Molecular recognition of a Lactococcus lactis helix-turn-helix protein by a nanobody

The target was a helix-turn-helix domain-containing protein from Lactococcus lactis.

Target sequence: MEYQPNDFLTTDEIAKYYGISKPTVYNRKNDMRLISRFQPAIKFGGRRIRFKELEEFFAYFGTPECRNELNRIKALNRSKK

Starting nanobody, numbered sequentially along the chain: QVQLVESGGGLVQAGGSLRLSCAASGFTLNNYVQHWYRQAPGKEREWVAAISRSLSYTHYADSVKGRFTISRDNAKNTVYLQMNSLKPEDTAVYYCNVKGPGYRLGGGSYWGQGTQVTVSS

A model of the two together, with the target as the first chain:
Amino acid sequence: MEYQPNDFLTTDEIAKYYGISKPTVYNRKNDMRLISRFQPAIKFGGRRIRFKELEEFFAYFGTPECRNELNRIKALNRSKK
Amino acid sequence: QVQLVESGGGLVQAGGSLRLSCAASGFTLNNYVQHWYRQAPGKEREWVAAISRSLSYTHYADSVKGRFTISRDNAKNTVYLQMNSLKPEDTAVYYCNVKGPGYRLGGGSYWGQGTQVTVSS
Repeated sequence: MEYQPNDFLTTDEIAKYYGISKPTVYNRKNDMRLISRFQPAIKFGGRRIRFKELEEFFAYFGTPECRNELNRIKALNRSKK
Repeated sequence: QVQLVESGGGLVQAGGSLRLSCAASGFTLNNYVQHWYRQAPGKEREWVAAISRSLSYTHYADSVKGRFTISRDNAKNTVYLQMNSLKPEDTAVYYCNVKGPGYRLGGGSYWGQGTQVTVSS
């Protein structure tokens, strides 16, 4: 399936397109929600995500910078409890 | 056969420029996220840049932002690293790397054998 930049994908479409499990999609989606530039791409209560931000995020996810950013955000959220 | 071959390394004076190439064979680059890494003698391998599978979204390490540009030519199945304003601390073996979709660091990836870049002061 070939997607256009402004297409919105369901969890099933993401799992099939990227060859990953649905639990993994939920984990990626949760990580995207934590990062302010990606959060707006998640629509319909989290049921759909815009393709262009998925492509950008999946490239970023594999970088040390993304890991450091997510770790920092998650640590901060834990300290607020 | 799946293969990544880096080229374009060499000796260059500080302030100079160099363009690295990574040619892929046996698979299509645009199915993978492409990365450049580098490793200086006695140091751990350091991530440098990434480009998305499609739409050409790029990410850079802070140490190279504004000086290095990653790009891809799908027709040539080749990824590039344009390195400008080179500094002696950029001296390293540069590695091309591709990662499958949804990949975490450390698994499901292919590496080239590297190309040496040496920046003299």

All structures and effects described here were computed, and none was measured by experiment.

The first mutant combined H35T in CDR1 with I51V and R53L in CDR2, and predicted affinity fell steeply. No reliable binding pose emerged. Binder Arg53 had packed against target Tyr17 and hydrogen-bonded to it, a bond that a leucine side chain cannot make. The other two residues had only grazed the target, but the three effects could not be separated. The starting design remained the parent sequence.

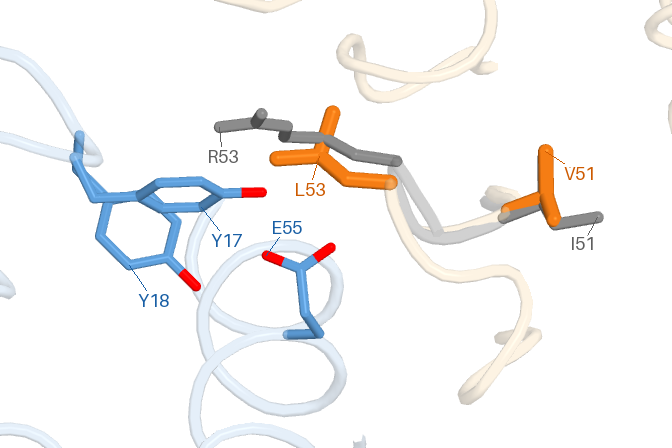
R53L and I51V overlaid on the parent pose near target Tyr17, Tyr18 and Glu55, with old side chains in gray, new ones in orange and target residues in blue. Only one of the repeated predictions is pictured each time, with dashes for its possible hydrogen bonds; a bond that most other predictions lack is treated as absent in the text.

With Y57S in CDR2 and R104Y in CDR3, predicted affinity dropped sharply. Binder Tyr104 still lay against target Phe61 and avoided the former arginine's like-charge approach to target Arg28. However, the small Ser57 touched only target Glu56, where tyrosine had also covered Lys52, and binder Leu55 lost its packing on target Phe51, Lys52 and Glu55. Weaker CDR2 packing probably outweighed any relief of repulsion.

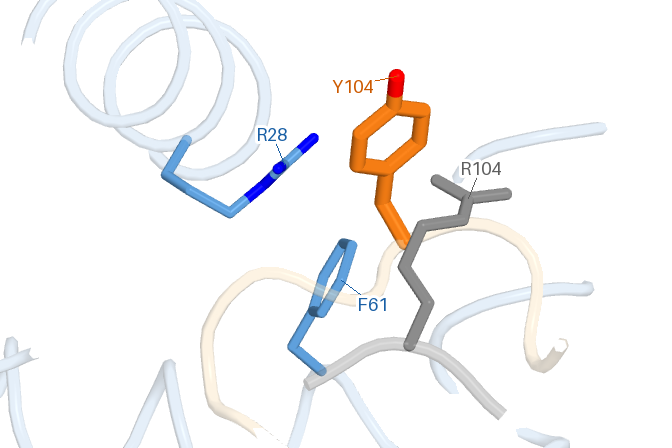
R104Y with target Arg28 and Phe61.

Pairing S54R with Y57F, both in CDR2, raised predicted affinity. Binder Arg54 kept the serine's backbone hydrogen bond to target Glu55 and exchanged its side-chain bond for one to target Tyr17, while packing on target Phe51 and Glu55. Binder Phe57 lay across target Lys52, Glu55 and Glu56, whose side-chain carbons can support a flat ring. The broader coverage may explain the gain, though neither swap was tested alone. This mutant became the parent sequence.

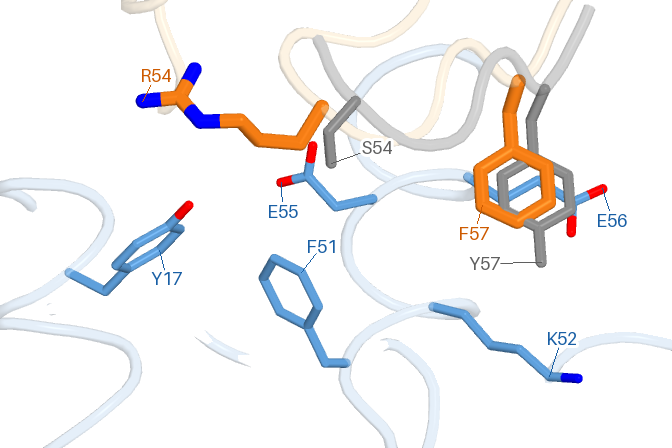
Y57F and S54R with target Tyr17, Phe51, Lys52, Glu55 and Glu56.

Predicted affinity fell with the single CDR2 swap R53N. In this parent sequence binder Arg53 rested on target Tyr18, which the shorter asparagine scarcely reached. Binder Ser52 gained a hydrogen bond to target Glu55, among other adjustments, but these apparently did not compensate in this setting.

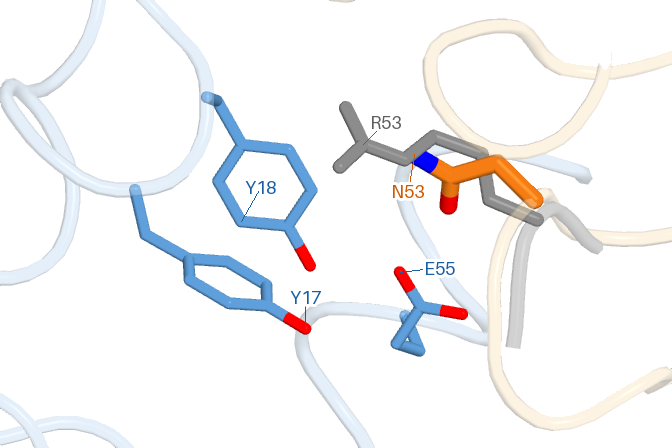
R53N with target Tyr17, Tyr18 and Glu55.

H59N in CDR2 together with P101L in CDR3 brought a large fall in predicted affinity. The mutant had no dependable pose. Binder His59 had packed on target Ala59 and Tyr60 and bonded to the backbone of target Glu56. Binder Pro101 had sat against target Tyr18 and Phe58, with a backbone hydrogen bond to target Arg28. Losing either closely fitted ring could have been responsible.

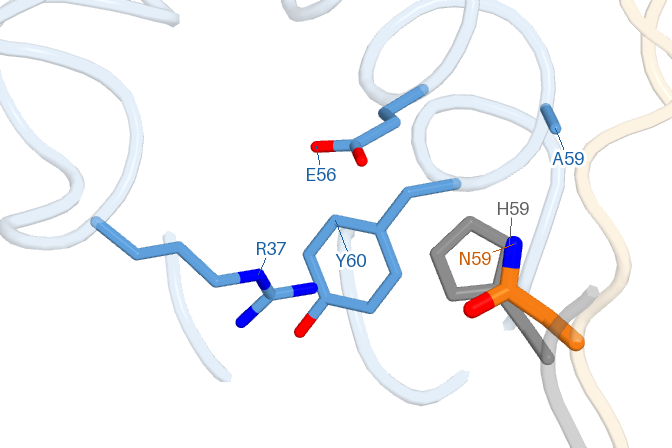
H59N with target Arg37, Glu56, Ala59 and Tyr60.

The CDR3 swap K99I lowered predicted affinity greatly. Binder Lys99 had reached target Gly62, whereas isoleucine made no lasting contact. Binder His35 also lost its packing on that glycine, and binder Pro101 its bond to target Arg28. A shorter, branched side chain may have disturbed the way the loop was presented.

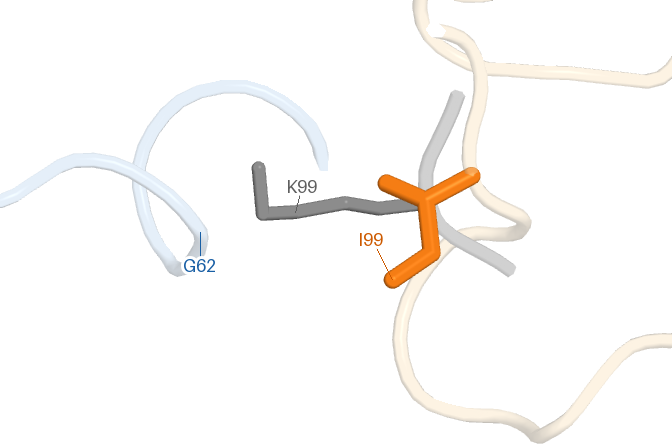
K99I with target Gly62.

For R54D in CDR2, predicted affinity plunged. No trustworthy pose was found. Aspartate lacked the reach that had let binder Arg54 contact target Tyr17 and Phe51, and it would have brought a negative charge close to target Glu55, a likely source of repulsion.

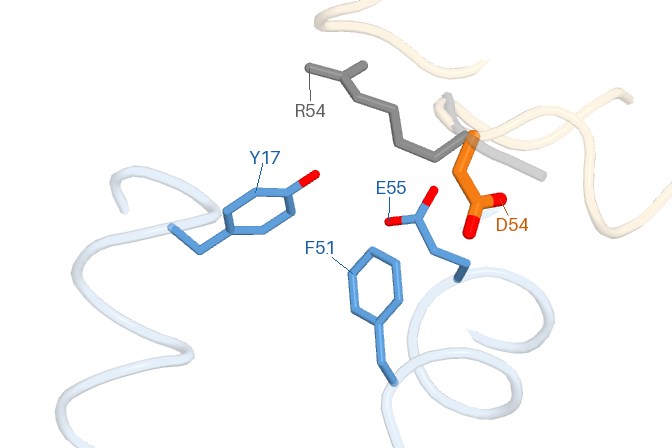
R54D overlaid on the parent pose near target Tyr17, Phe51 and Glu55.

A mutant carrying I51Y and F57D in CDR2 fell far below the parent sequence in predicted affinity. Its pose could not be established. Aspartate at binder position 57 would have replaced a ring with a carboxylate beside target Glu55 and Glu56. The bulky tyrosine might also have distorted the loop, as binder Ile51 had only brushed target Ala59.

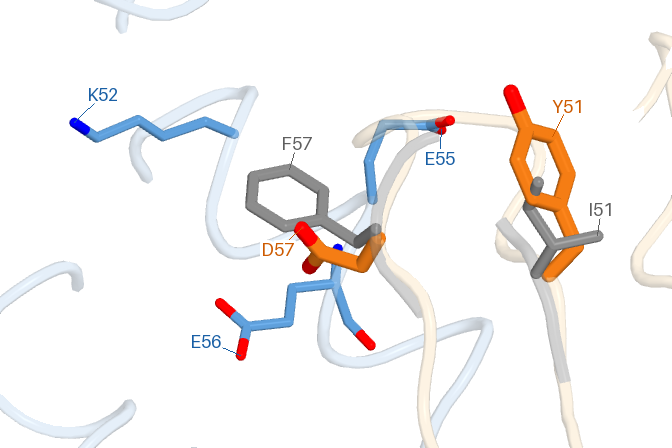
F57D and I51Y overlaid on the parent pose near target Lys52, Glu55 and Glu56.

When CDR2 received R54H and F57Y, predicted affinity declined. Binder Tyr57 covered the same residues as phenylalanine, and His54 kept the contacts with target Phe51 and Glu55 but lost the hydrogen bond to target Tyr17. Binder Arg104 also came near the like-charged target Arg67. The loss of arginine's reach and charge at position 54 was a plausible cause, though the added hydroxyl could have contributed.

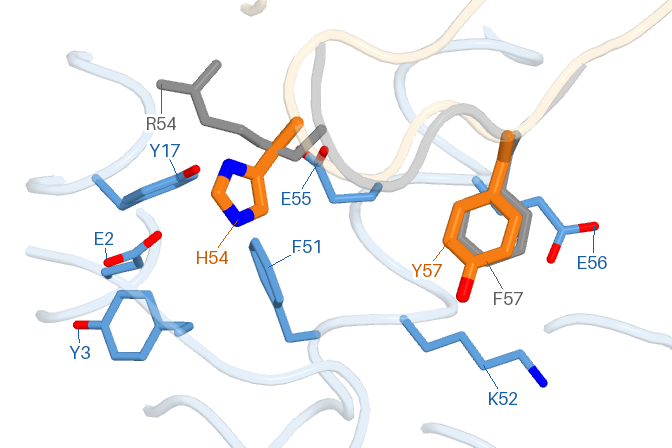
R54H and F57Y with target Tyr17, Phe51, Lys52, Glu55 and Glu56.

F57K on its own reduced predicted affinity. The binder lysine touched target Glu56 but no longer Lys52 or Glu55, and binder Pro101 and Tyr103 lost their backbone bonds to target Arg28. Despite the nearby glutamates, this CDR2 site seemed better served by a broad ring than by a positive charge.

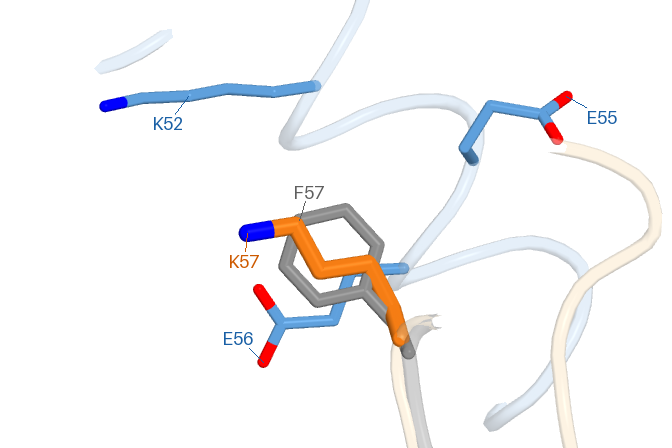
F57K with target Lys52, Glu55 and Glu56.

The next mutant joined R53N and L55G in CDR2 to G100K in CDR3, and predicted affinity rose. The pose shifted. Binder Asn53 made only slight contact, and Gly55 gave up the leucine's packing on target Pro5, Phe51, Lys52 and Glu55. In exchange, binder Ser52 and Ser56 both hydrogen-bonded to target Glu55, suiting hydroxyl donors to a carboxylate. Binder Lys100 bonded to the backbone of target Tyr18 and packed on target Ile20, where glycine had made no lasting contact. Since R53N alone had been unfavorable, the gain presumably depended on one or both of its companions. All three swaps passed into the parent sequence.

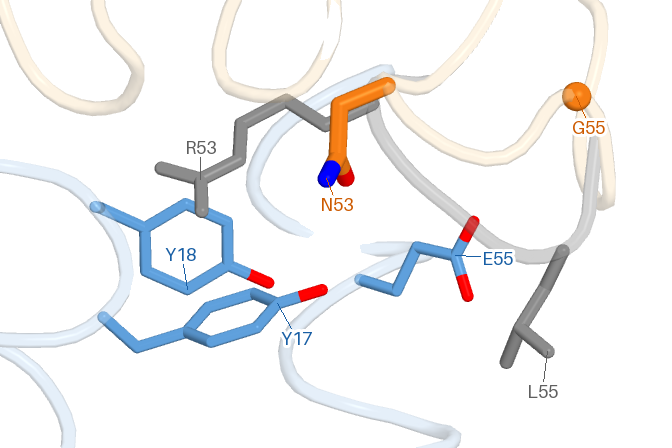
L55G and R53N near target Tyr17, Tyr18 and Glu55, with the earlier binder overlaid on the new pose.

G108E in CDR3 gave a rise in predicted affinity. Neither glycine nor glutamate made lasting contact with the target. Elsewhere, binder Asn53 gained a hydrogen bond to target Tyr17 and binder Lys100 left target Ile20. The contacts did not clearly explain the result, which may have reflected loop shape or overall charge. This mutant became the new parent sequence.

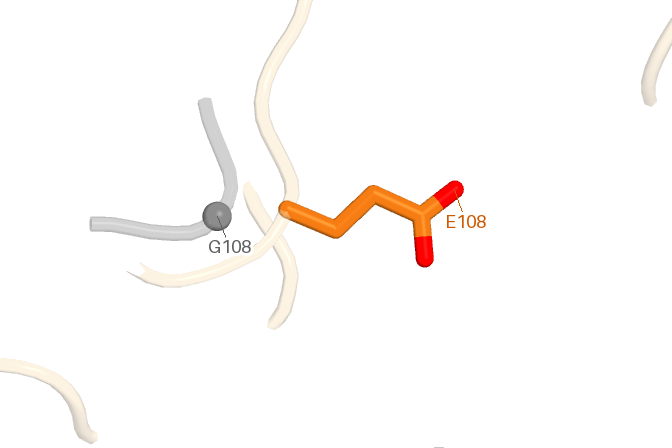
G108E, with no target residue close enough to be drawn.

Predicted affinity decreased with Y103L in CDR3. Binder Tyr103 had packed on target Ile20 and Thr24 and hydrogen-bonded to the backbone of target Ser21, where a loop leads into a helix. Leucine, shorter and without a hydroxyl, only skimmed this surface, and binder Arg104 lost its salt bridge with target Asp31.

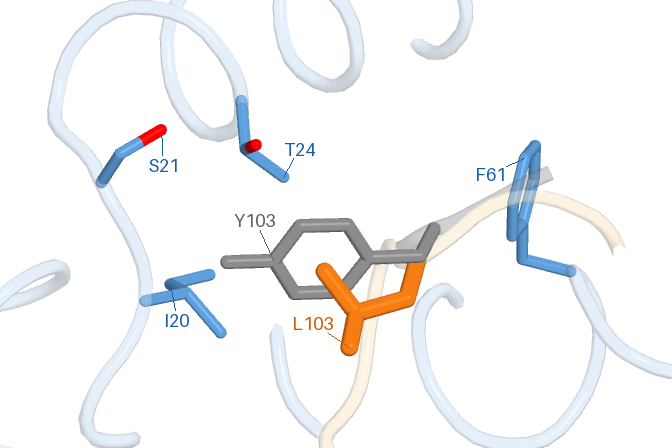
Y103L with target Ile20, Ser21, Thr24 and Phe61.

The CDR3 swap P101A lowered predicted affinity. Alanine still packed on target Tyr18 and Phe58, but binder Lys100 moved its hydrogen bond from the backbone of target Tyr18 to that of Gly19, and binder Tyr103 lost its bond to target Ser21. Proline's rigidity probably helped to position its neighbors.

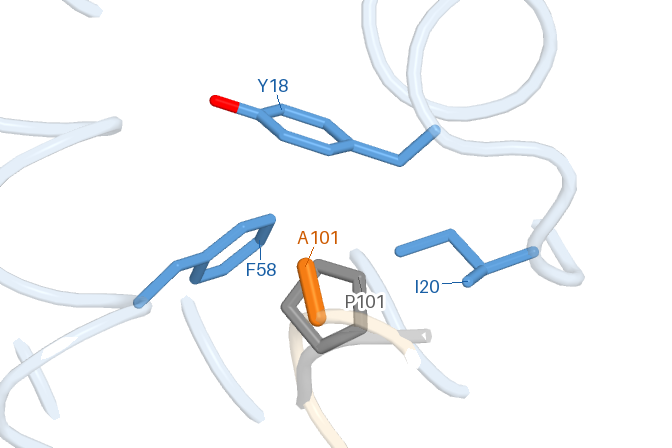
P101A with target Tyr18, Ile20 and Phe58.

Together, P101A and Y103L caused a steep fall in predicted affinity. Binder Ala101 retained its packing, but Leu103 held only target Ile20, and binder Lys100 lost its bond to the backbone of target Tyr18. The costs of the two swaps appeared to accumulate.

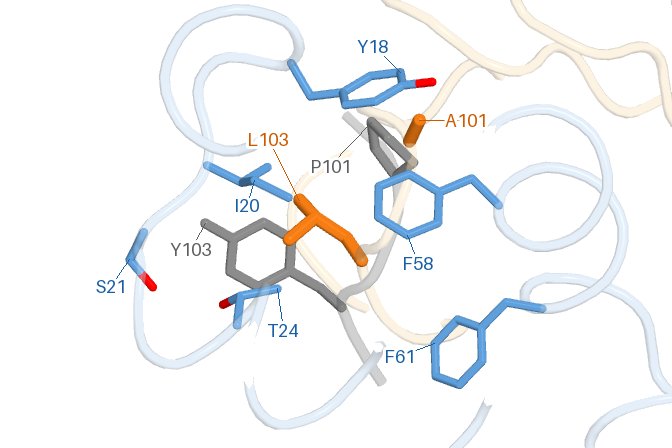
P101A and Y103L with target Tyr18, Ile20, Ser21, Thr24, Phe58 and Phe61.

With N31L in CDR1, S56G in CDR2 and Y103L in CDR3, predicted affinity fell markedly. Each swap removed a hydrogen bond from the binder, that of Asn31 to the backbone of target Tyr17, of Ser56 to target Glu55, and of Tyr103 to the backbone of target Ser21. The replacements made only glancing contact, and binder Asn53 also lost its bond to target Tyr17.

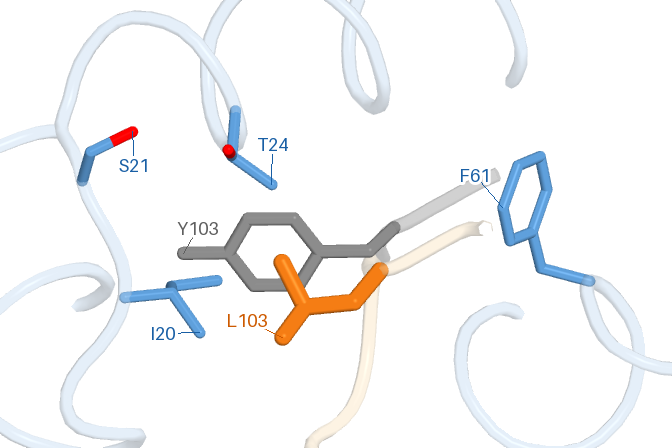
Y103L in the mutant also carrying N31L and S56G, with target Ile20, Ser21, Thr24 and Phe61.

A large drop in predicted affinity followed from N31L and Y103L. Both leucines hardly met the target, and binder Asn53 and Ser56 lost their hydrogen bonds even though they were unchanged. The fall exceeded that for Y103L alone, suggesting that the amide of binder Asn31 helped to secure the interface near target Tyr17.

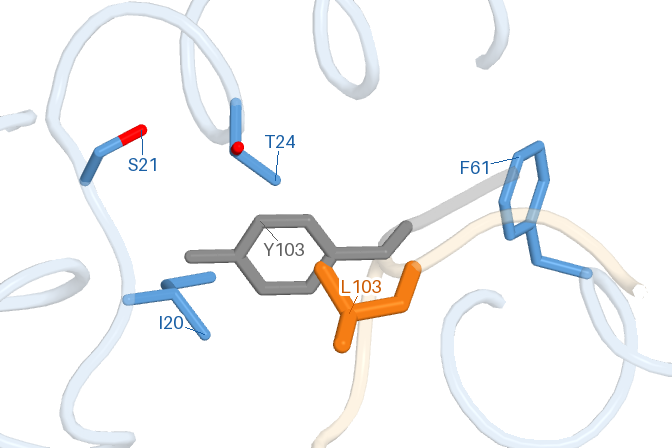
Y103L in the mutant also carrying N31L, with target Ile20, Ser21, Thr24 and Phe61.

Combining S56G, P101A and Y103L left predicted affinity far lower. Binder Gly56 could not replace serine's bond to target Glu55, Ala101 kept its packing, and Leu103 held only target Ile20. Binder Asn31, Asn53 and Lys100 all lost their bonds to target Tyr17 or Tyr18. The two CDR3 swaps had already been very costly as a pair, so the share of S56G was uncertain.

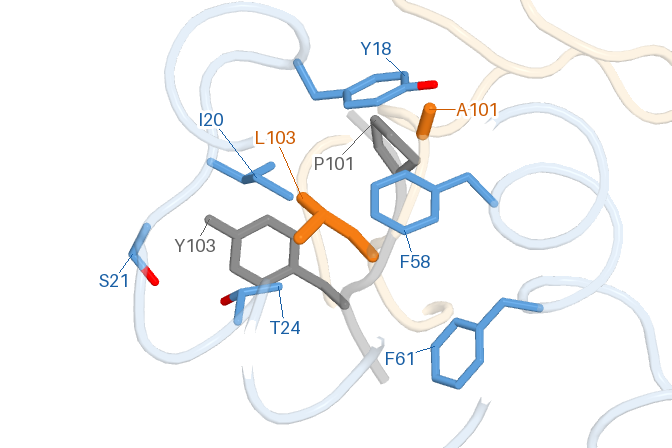
P101A and Y103L in the mutant also carrying S56G, with target Tyr18, Ile20, Ser21, Thr24, Phe58 and Phe61.

The best design overall was the parent sequence carrying R53N, S54R, L55G, Y57F, G100K and G108E. Its predicted affinity was far above that of the starting nanobody, and its interface was modelled with confidence.

Final sequence: QVQLVESGGGLVQAGGSLRLSCAASGFTLNNYVQHWYRQAPGKEREWVAAISNRGSFTHYADSVKGRFTISRDNAKNTVYLQMNSLKPEDTAVYYCNVKKPGYRLGGESYWGQGTQVTVSS

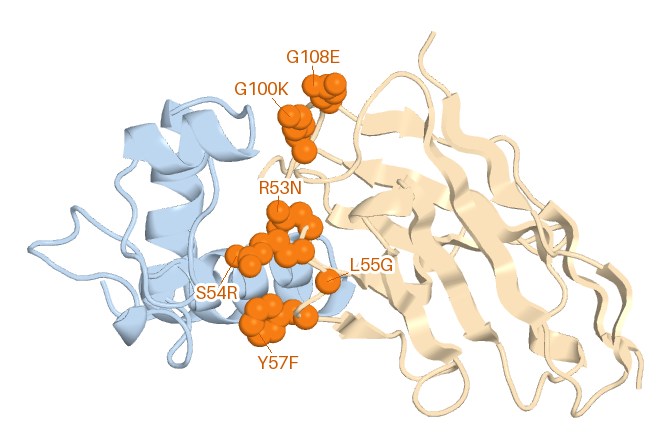
The final complex, with the target in pale blue, the binder in pale orange and side chains that differ from the start as orange spheres.

On the target helix bearing Phe51, Lys52, Glu55 and Glu56, the predictions favored a long, positive side chain at binder position 54, where arginine finally packed on target Phe51 and Glu55 and bonded to the backbone of target Tyr3. They also favored an aromatic ring at position 57 and small hydroxyl donors at 52 and 56 around target Glu55. Binder Val33, His35, Trp47 and His59 covered the adjoining target stretch from Ala59 to Pro64, although none was varied alone.

From target Tyr17 to Thr24, the predictions favored hydrogen-bonding side chains at binder positions 31, 100 and 103, with a rigid proline at 101 against target Tyr18 and Phe58. Asn53 was favored only alongside Gly55 and Lys100, and Glu108 helped without direct contact. Binder Arg104 paired with target Asp31 but remained close to the like charges of target Arg28, Arg67 and Lys74. The predictions disfavored acidic residues facing target Glu55 and Glu56, loss of the ring at binder position 57 or 101, and aliphatic replacements for binder Asn31, Lys99 and Tyr103.